Target, a Streptomyces protein of peptidase inhibitor family I36 (possibly a single domain of it): MKRTLSALLAATAAAAGLMIMPGSAEAAGGCKTMSAPGGGSAYVCKHYYSQGGGLYYGDFSVGSASSRVYAQAYYDGSVVTVTDRGGSTSGGFSDLAKFHVRVCNSGCSAWF

Starting binder, a nanobody (VHH): QVQLVESGGGLVQPGGSLRLSCAASGFTFSDYVMYWVRQPPGKGLEWVSGITANGGVTIYADSVEGRFTIIRDNDKKMVYLQMTSLKTEDTAVYYCAKGTKPTFGRDYDYEGQGTQVTVSS

Modelled complex:
């Protein structure tokens, strides 16, 4: 039996809630408005910290998404959809060599 | 037989903390994305958080960002929700839910009985 996760459409608040990790020096990354092929955009933030060994941890957010725009994350060879169309989210990652985000409508943007 | 058993709910004051636990059995736990969803009094289900099968990516609803942390332990077949800075609007029955694939999607196929969290002054 399946149930639809309509609640993956979180509130549309645009604020980038940065998680400050204890003992971290400085985060790399930033925020930008990303445009999707087919129209629309979303505001994407990503911040990451080295944990040594070529691996990273950090946080990300997607907000202010146009009604048809959804976002995907790349994490070390895997791709996951992290929002529904018009949705928002924030989240984290750890133990990754690479983490990227893109926005999609009729196609997908370059990875950020 | 897929089973998900939540525990750790209770009554807590605003600003307090709670950790919910979910024990999973009856499926290959490490193959599936896991979610926490909640149902506030008199309202429909609301997605709270998700974690990929290998634990590499987590996602949160805007309403809990910065306050809740989802954790999984694939060896023990457990999912946790660490909740801090609780607010009265966090009052709900919380459910652990099994996704249908290793990545985030729009559906889940099993949920537990739920555990009640009540935040009141």
């Amino acid at each position: 039996m399946k149930r639809t996760l309509s609640a993956l459409l979180a509130a549309t608040a645009a604020a980038a809630g940065l998680m400050i990790m204890p003992g971290s020096a400085e985060a790399a990354g930033g925020c930008k408005t990303m445009s999707a092929p087919g129209g629309g955009s979303a505001y994407v933030c990503k911040h990451y910290y080295s944990q040594g060994g070529g691996l990273y941890y950090g946080d990300f957010s997607v907000g202010s998404a146009s009604s048809r725009v959804y976002a995907q994350a790349y994490y070390d060879g895997s791709v996951v959809t992290v929002t529904d169309r018009g949705g928002s989210t924030s989240g984290g990652f750890s133990d990754l060599a690479k983490f990227h985000v893109r926005v999609c409508n009729s196609g997908c943007s370059a990875w950020f | 037989q897929v089973q998900l058993v939540e525990s750790g709910g209770g009554l807590v004051q605003p600003g307090g903390s709670l950790r919910l636990s979910c024990a999973a059995s009856g499926f290959t736990f490490s193959d599936y994305v896991m979610y926490w969803v909640r149902q506030p009094p008199g309202k429909g289900l609301e997605w709270v958080s998700g974690i990929t099968a290998n634990g590499g990516v987590t996602i949160y609803a805007d309403s809990v960002e910065g306050r809740f942390t989802i954790i999984r332990d694939n060896d023990k077949k457990m999912v946790y929700l660490q909740m801090t800075s609780l607010k009265t609007e966090d009052t709900a029955v919380y459910y652990c839910a099994k996704g249908t694939k290793p990545t985030f999607g729009r559906d889940y196929d099993y949920e537990g009985q739920g555990t009640q969290v009540t935040v009141s002054s």

The site lies mainly on the target's β-strands. In the starting complex, binder T52, V57 and I59 cover a hydrophobic patch formed by target F60, Y75, V82 and F99, while binder T58 and Y60 make backbone hydrogen bonds with target G92 and S90. The binder's CDR3 loop reaches target V80, V82 and D84, and further contacts involve the target's N-terminal segment. Numbering is sequential along each chain and follows no antibody scheme. All structures and effects on binding described here are computed predictions, not laboratory measurements.

The first mutant carries R106E. Binder R106 forms a salt bridge with target D84 and a backbone hydrogen bond with target L5. The mutant ranks about the same as the starting design, which remains the running best. E106 keeps the backbone bond but loses the salt bridge, and binder L45 gains a contact with target R3. In this pose the charge pair appears either to contribute little or to be compensated.

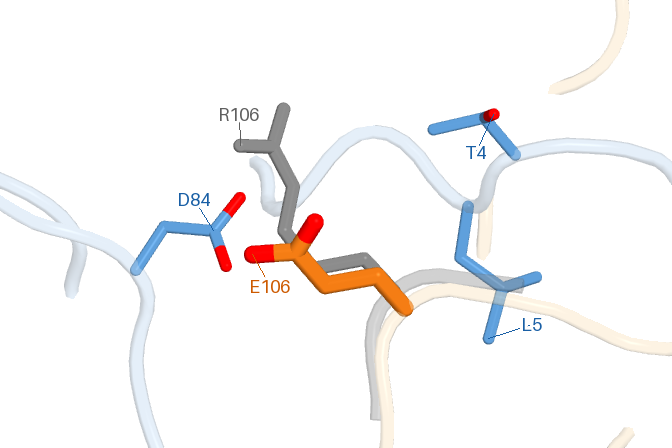
R106E, with the old side chain in gray, the new one in orange, and target T4, L5 and D84 in blue. The close-ups each come from a single predicted structure, whose polar contacts are dashed; a bond that most other predictions lack is treated as absent in the text.

F104G removes a CDR3 aromatic ring that rests against target V80 and V82. The predicted effect is strongly positive, and the mutant becomes the running best. G104 only grazes target T81, but the binder repositions: its T52 now reaches target V80, and its R106 reaches target T83. Contacts from binder Y60 to target G91 and binder T103 to target V80 are lost, as is the R106 bond to target L5. The ring may have been holding the binder away from a better overall fit.

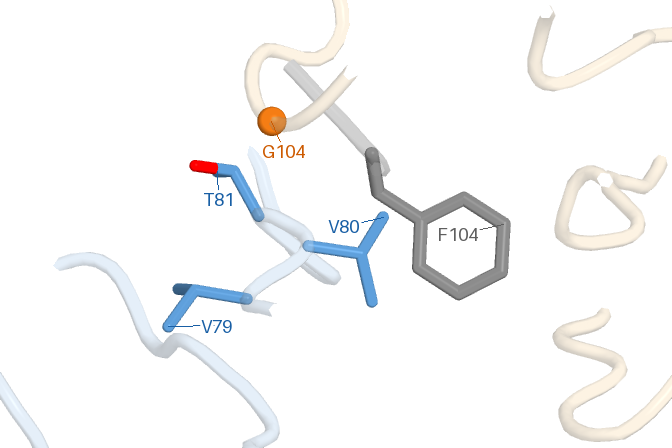
F104G near target V79, V80 and T81, with the old binder superimposed on the new pose.

T52M lengthens a binder side chain that now touches target Y75 and V80. This mutant ranks worse and is set aside. Methionine reaches the same residues, but the pose moves, suggesting that the longer chain fits only by displacing the binder.

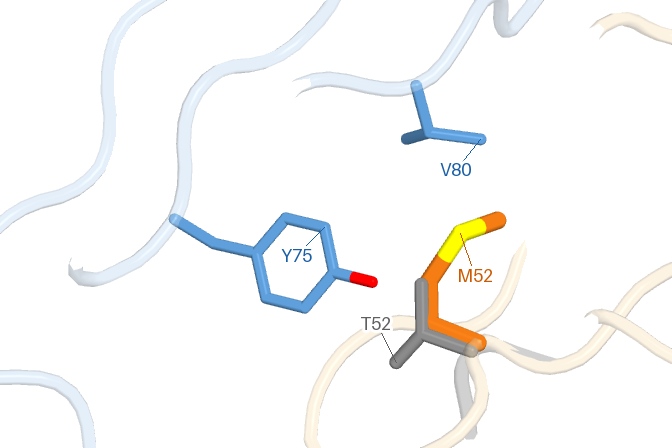
T52M beside target Y75 and V80.

R106N revisits the binder arginine, which in the running best lies along target T81, V82 and T83, hydrogen-bonds to the V82 backbone and pairs with D84. The substitution is disfavored by the calculation. In a shifted pose, N106 retains only the contact with T81. Given the earlier neutral result for R106E, the arginine's reach and charge seem to have become more useful since F104G reseated the binder.

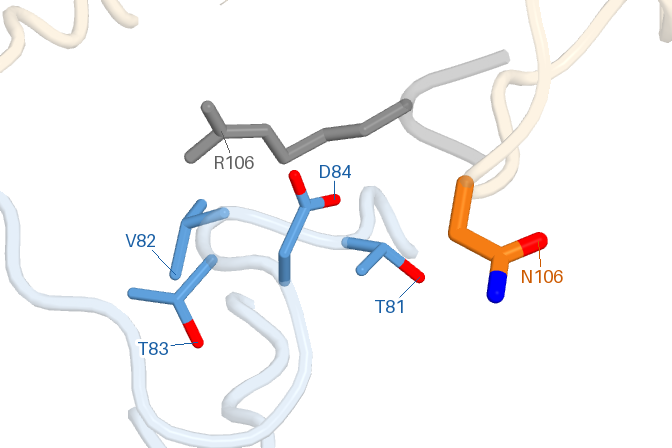
R106N with target T81, V82, T83 and D84.

T52W places the largest aromatic side chain where binder threonine meets target Y75 and V80. The predicted effect is strongly negative. The binder cannot be placed reliably, so no new contacts can be assigned. An indole is plausibly too bulky for this space, in line with the methionine result.

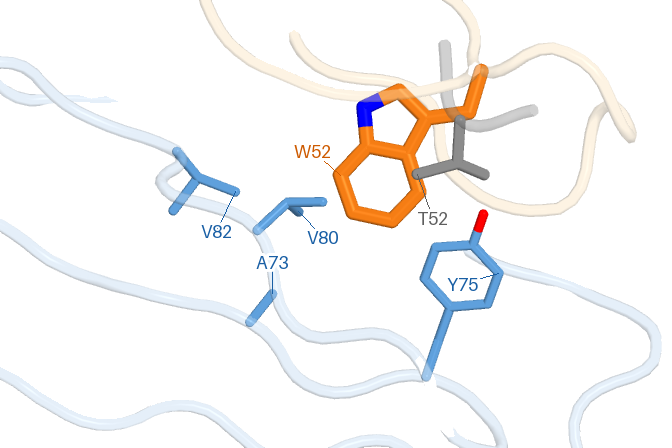
T52W among target A73, Y75, V80 and V82.

V57F/R106F alters both the binder valine that sits against target F60, Y75 and F99 and the arginine that spans target T81 to D84. The pair ranks far worse than the running best and yields no dependable pose. Crowding of the aromatic patch and loss of the arginine's polar bonds are both possible causes, and this mutant cannot separate them.

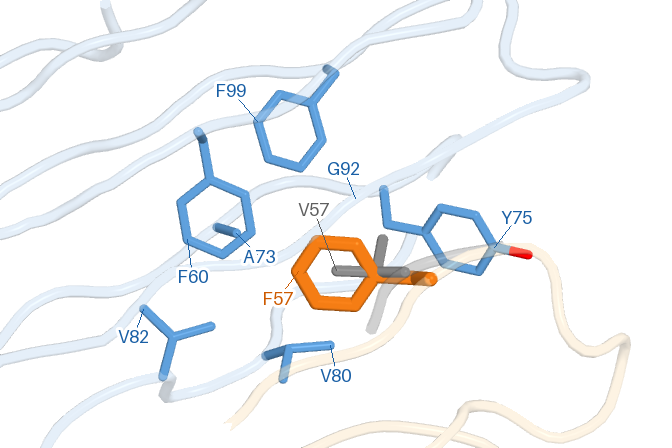
V57F with target F60, A73, Y75, V80, V82, G92 and F99.

T52V exchanges the hydroxyl of the binder threonine, next to target Y75 and V80, for a methyl group. It is predicted to stabilize the complex and joins F104G in the running best. V52 touches the same partners after an adjustment of the pose. Valine preserves the size and β-branching of threonine, so the gain probably comes from presenting a fully nonpolar surface to an aromatic ring and an aliphatic side chain.

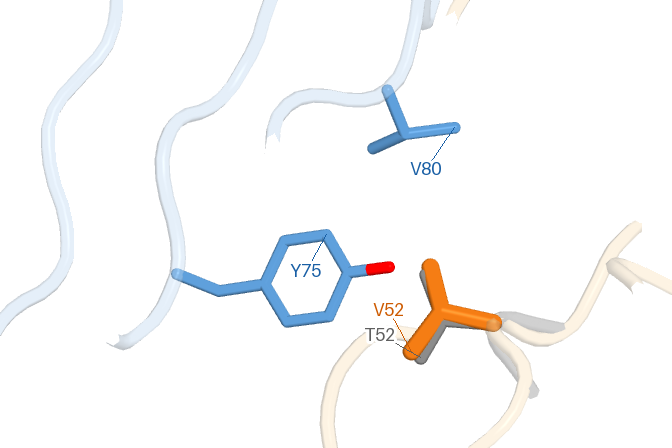
T52V next to target Y75 and V80.

G105A adds a methyl group to a binder glycine that lightly brushes target T81. The predicted effect is neutral, and the substitution is not kept. Alanine makes similarly marginal contact, while the pose shifts and binder N54 leaves target Y75. Position 105 appears peripheral, with little for a methyl group to bury against.

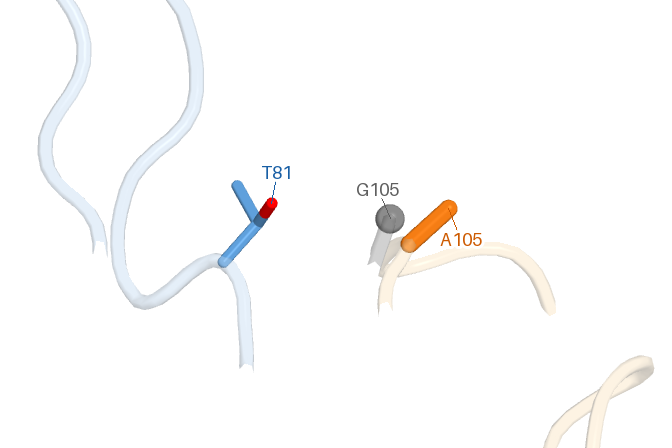
G105A near target T81.

V52I/N54L enlarges binder V52, which contacts target Y75 and V80, and puts a hydrocarbon side chain in place of binder N54, which also leans on Y75. The combination is strongly disfavored by the calculation. I52 keeps Y75 but loses V80, L54 finds no consistent partner, and binder V57 separates from target F60. Either substitution could be disturbing the fit around Y75; added hydrophobicity is evidently not enough here.

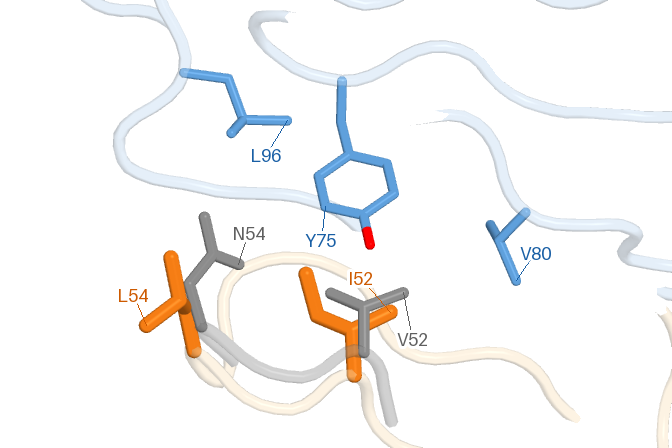
V52I/N54L with target Y75, V80 and L96.

V57Q introduces an amide where the binder valine nestles among target F60, Y75 and F99. This is predicted to destabilize the complex severely, and no reliable binding geometry emerges. A likely reason is that glutamine is both longer and polar, and this aromatic cluster offers few hydrogen bonds to repay the cost of burying it.

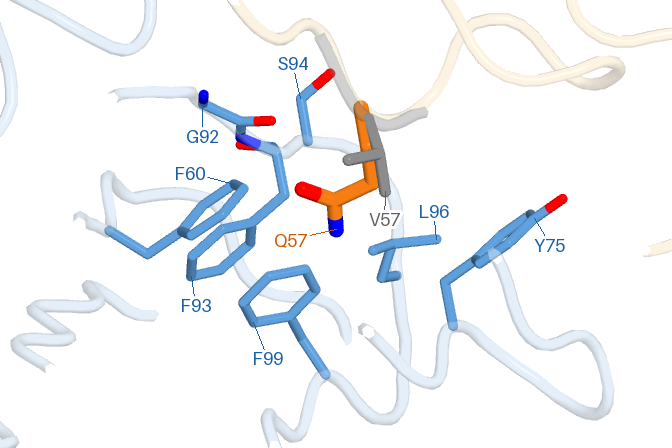
V57Q superimposed on the earlier design's pose, with target F60, Y75, G92, F93, S94, L96 and F99.

R106T substitutes a short, neutral residue for the binder arginine that runs along target T81 to T83 and forms the salt bridge with D84. The mutant ranks worse. The binder moves, and T106 has no persistent contact with the target. Like asparagine, threonine presumably lacks the length and charge to engage this loop.

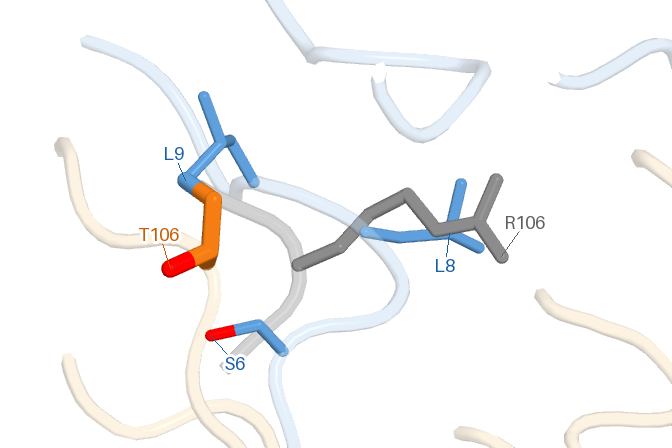
R106T near target S6, L8 and L9, with the old binder superimposed on the new pose.

V52I/V57L adds one carbon to each of two binder valines, the first touching target Y75 and V80 and the second target F60, Y75 and F99. The predicted effect is large and negative. L57 retains its aromatic partners, but I52 again loses V80. Binder N54 also parts from target Y75, binder T58 loses a hydrogen bond to the target G92 backbone, and binder E65 leaves target S90. The extra volume may pry the neighboring contacts apart, although neither substitution is tested alone.

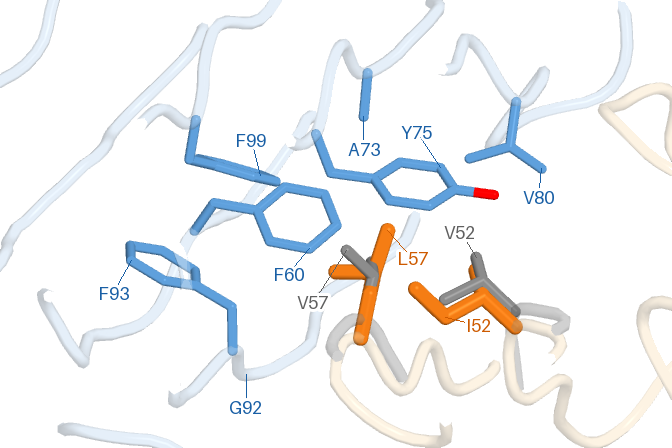
V52I/V57L with target F60, A73, Y75, V80, G92, F93 and F99.

V52F/T103F installs phenylalanine at binder V52, against target Y75 and V80, and at binder T103, which only skims target V79. It ranks far worse, and the position of the binder becomes uncertain. A ring at position 52 would be expected to fit poorly, as T52W suggests, but a contribution from T103F cannot be excluded.

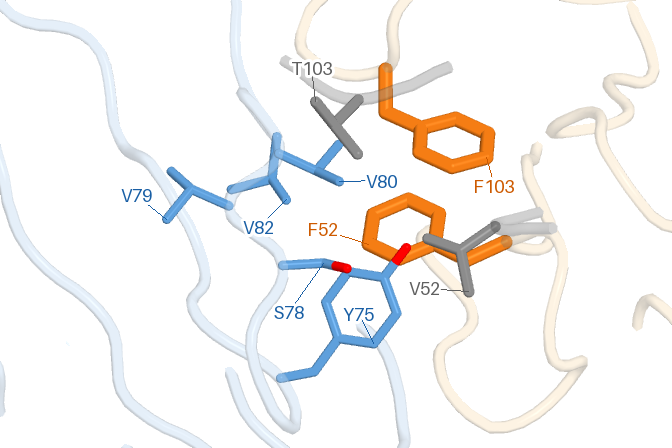
V52F/T103F with target Y75, S78, V79, V80 and V82.

N54F replaces the binder asparagine that lies against target Y75. The substitution is heavily disfavored by the calculation. No trustworthy pose results, so there is no evidence of ring stacking with the tyrosine. Together with the mutant containing N54L, this hints that the position is poorly suited to large hydrophobic side chains.

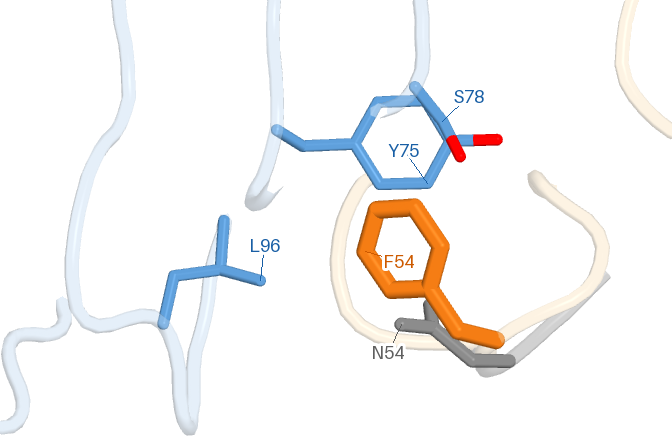
N54F superimposed on the earlier design's pose, with target Y75, S78 and L96.

G104R puts a long, charged side chain on a binder residue whose backbone now hydrogen-bonds to that of target V79. The ranking is essentially unchanged, and glycine stays. In an altered pose, R104 instead forms a hydrogen bond with target Y70, which may offset the lost bond. Because arginine is tolerated, the earlier gain from F104G seems to reflect removal of the phenyl ring more than a need for glycine.

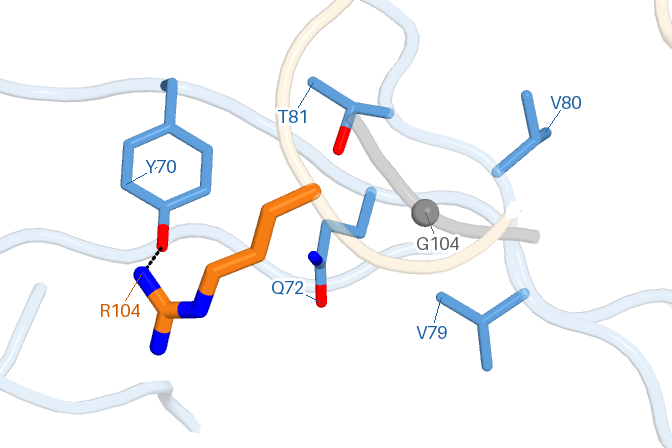
G104R with target Y70, Q72, V79, V80 and T81.

A53P/G105E changes two binder residues at the margin of the interface: A53 is in faint contact with target Y75, and G105 with target T81. The pair is favored by the calculation, and both substitutions enter the running best. P53 still only grazes Y75, and E105 has no regular target partner, so the contacts do not explain the gain. Proline might stiffen the CDR2 loop, but neither substitution can be credited individually.

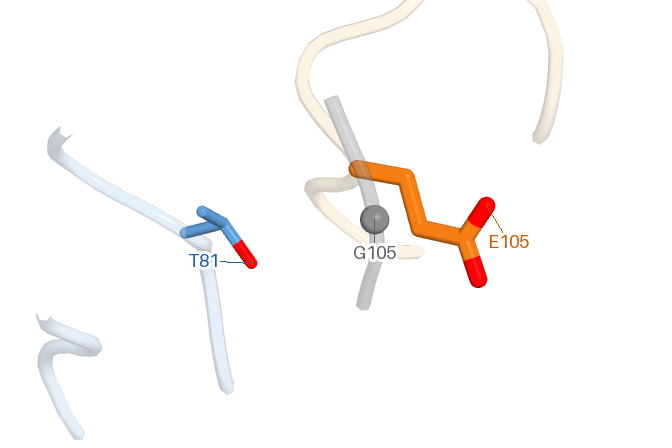
G105E beside target T81.

R106G deletes the binder side chain at a position that contacts target V82 and T83, bonds to the V82 backbone and pairs with D84. It is predicted to destabilize the complex greatly. The pose changes, leaving G106 with only a glancing contact to target A7. Loss of the hold on the V82 to D84 loop is the likely cause, perhaps compounded by a more flexible CDR3.

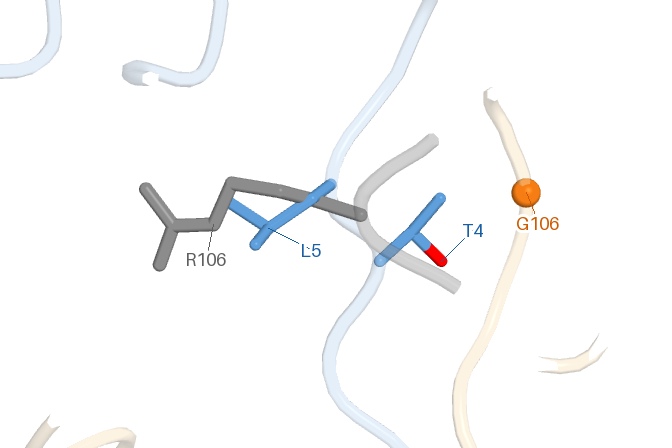
R106G near target T4 and L5, with the old binder superimposed on the new pose.

V52N sets a polar side chain of similar size where the binder valine meets target Y75 and V80. This mutant ranks far worse than the running best. The binder shifts, N52 holds Y75 but not V80, and binder N54 loses its own contact with Y75. Small size alone thus seems insufficient, and a branched, largely nonpolar shape probably matters as well.

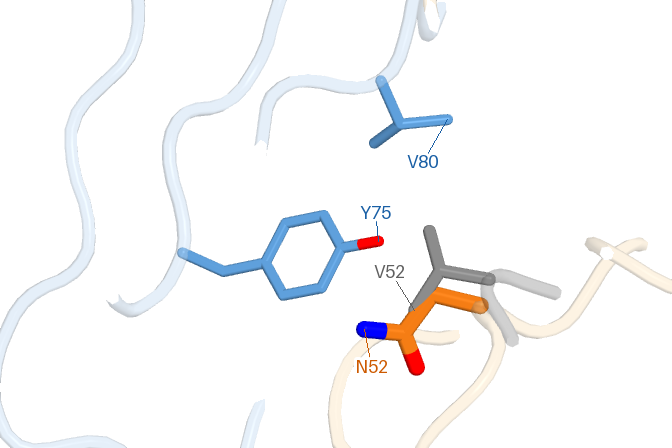
V52N with target Y75 and V80.

The best design overall is T52V/A53P/F104G/G105E. It ranks far better than the starting nanobody, and its interface is predicted with confidence.

Final sequence: QVQLVESGGGLVQPGGSLRLSCAASGFTFSDYVMYWVRQPPGKGLEWVSGIVPNGGVTIYADSVEGRFTIIRDNDKKMVYLQMTSLKTEDTAVYYCAKGTKPTGERDYDYEGQGTQVTVSS

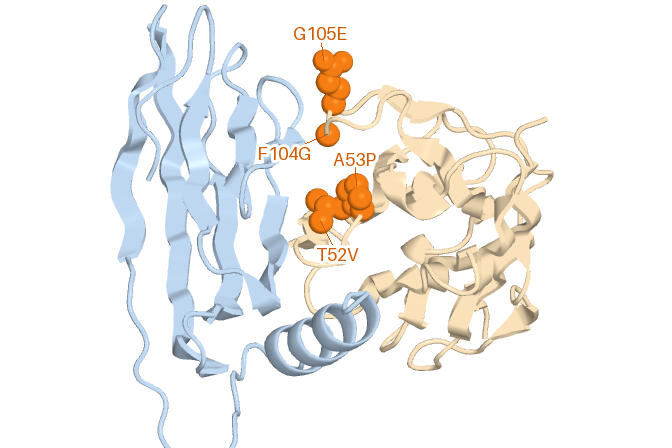
The final complex, with the target in pale blue, the binder in pale orange, and the side chains that differ from the start as orange spheres.

The predictions favor a binder that pairs with the target's strand and lays compact side chains on the adjacent hydrophobic patch. Binder G56, T58 and Y60 form backbone hydrogen bonds with target S94, G92 and S90, respectively, flanked by binder D62 at target S88 and binder E65 at target S90. These positions are never varied, nor is binder I59 on target F60 and V82, so their roles rest on the modelled structure alone. Among the residues tried, the calculation prefers valine at binder position 52 against target Y75 and V80, valine at 57 against target F60, Y75 and F99, and asparagine at 54 beside target Y75. Once binder F104 is gone, it also prefers arginine at 106, which can both lie along the target loop and pair with its D84.

Binder position 104 accepts glycine or arginine, and the peripheral positions 53 and 105 do well as proline and glutamate together. The predictions argue against phenylalanine at 104, larger or more polar replacements for the valines at 52 and 57, bulky hydrophobic residues at 54, and short, uncharged residues at 106.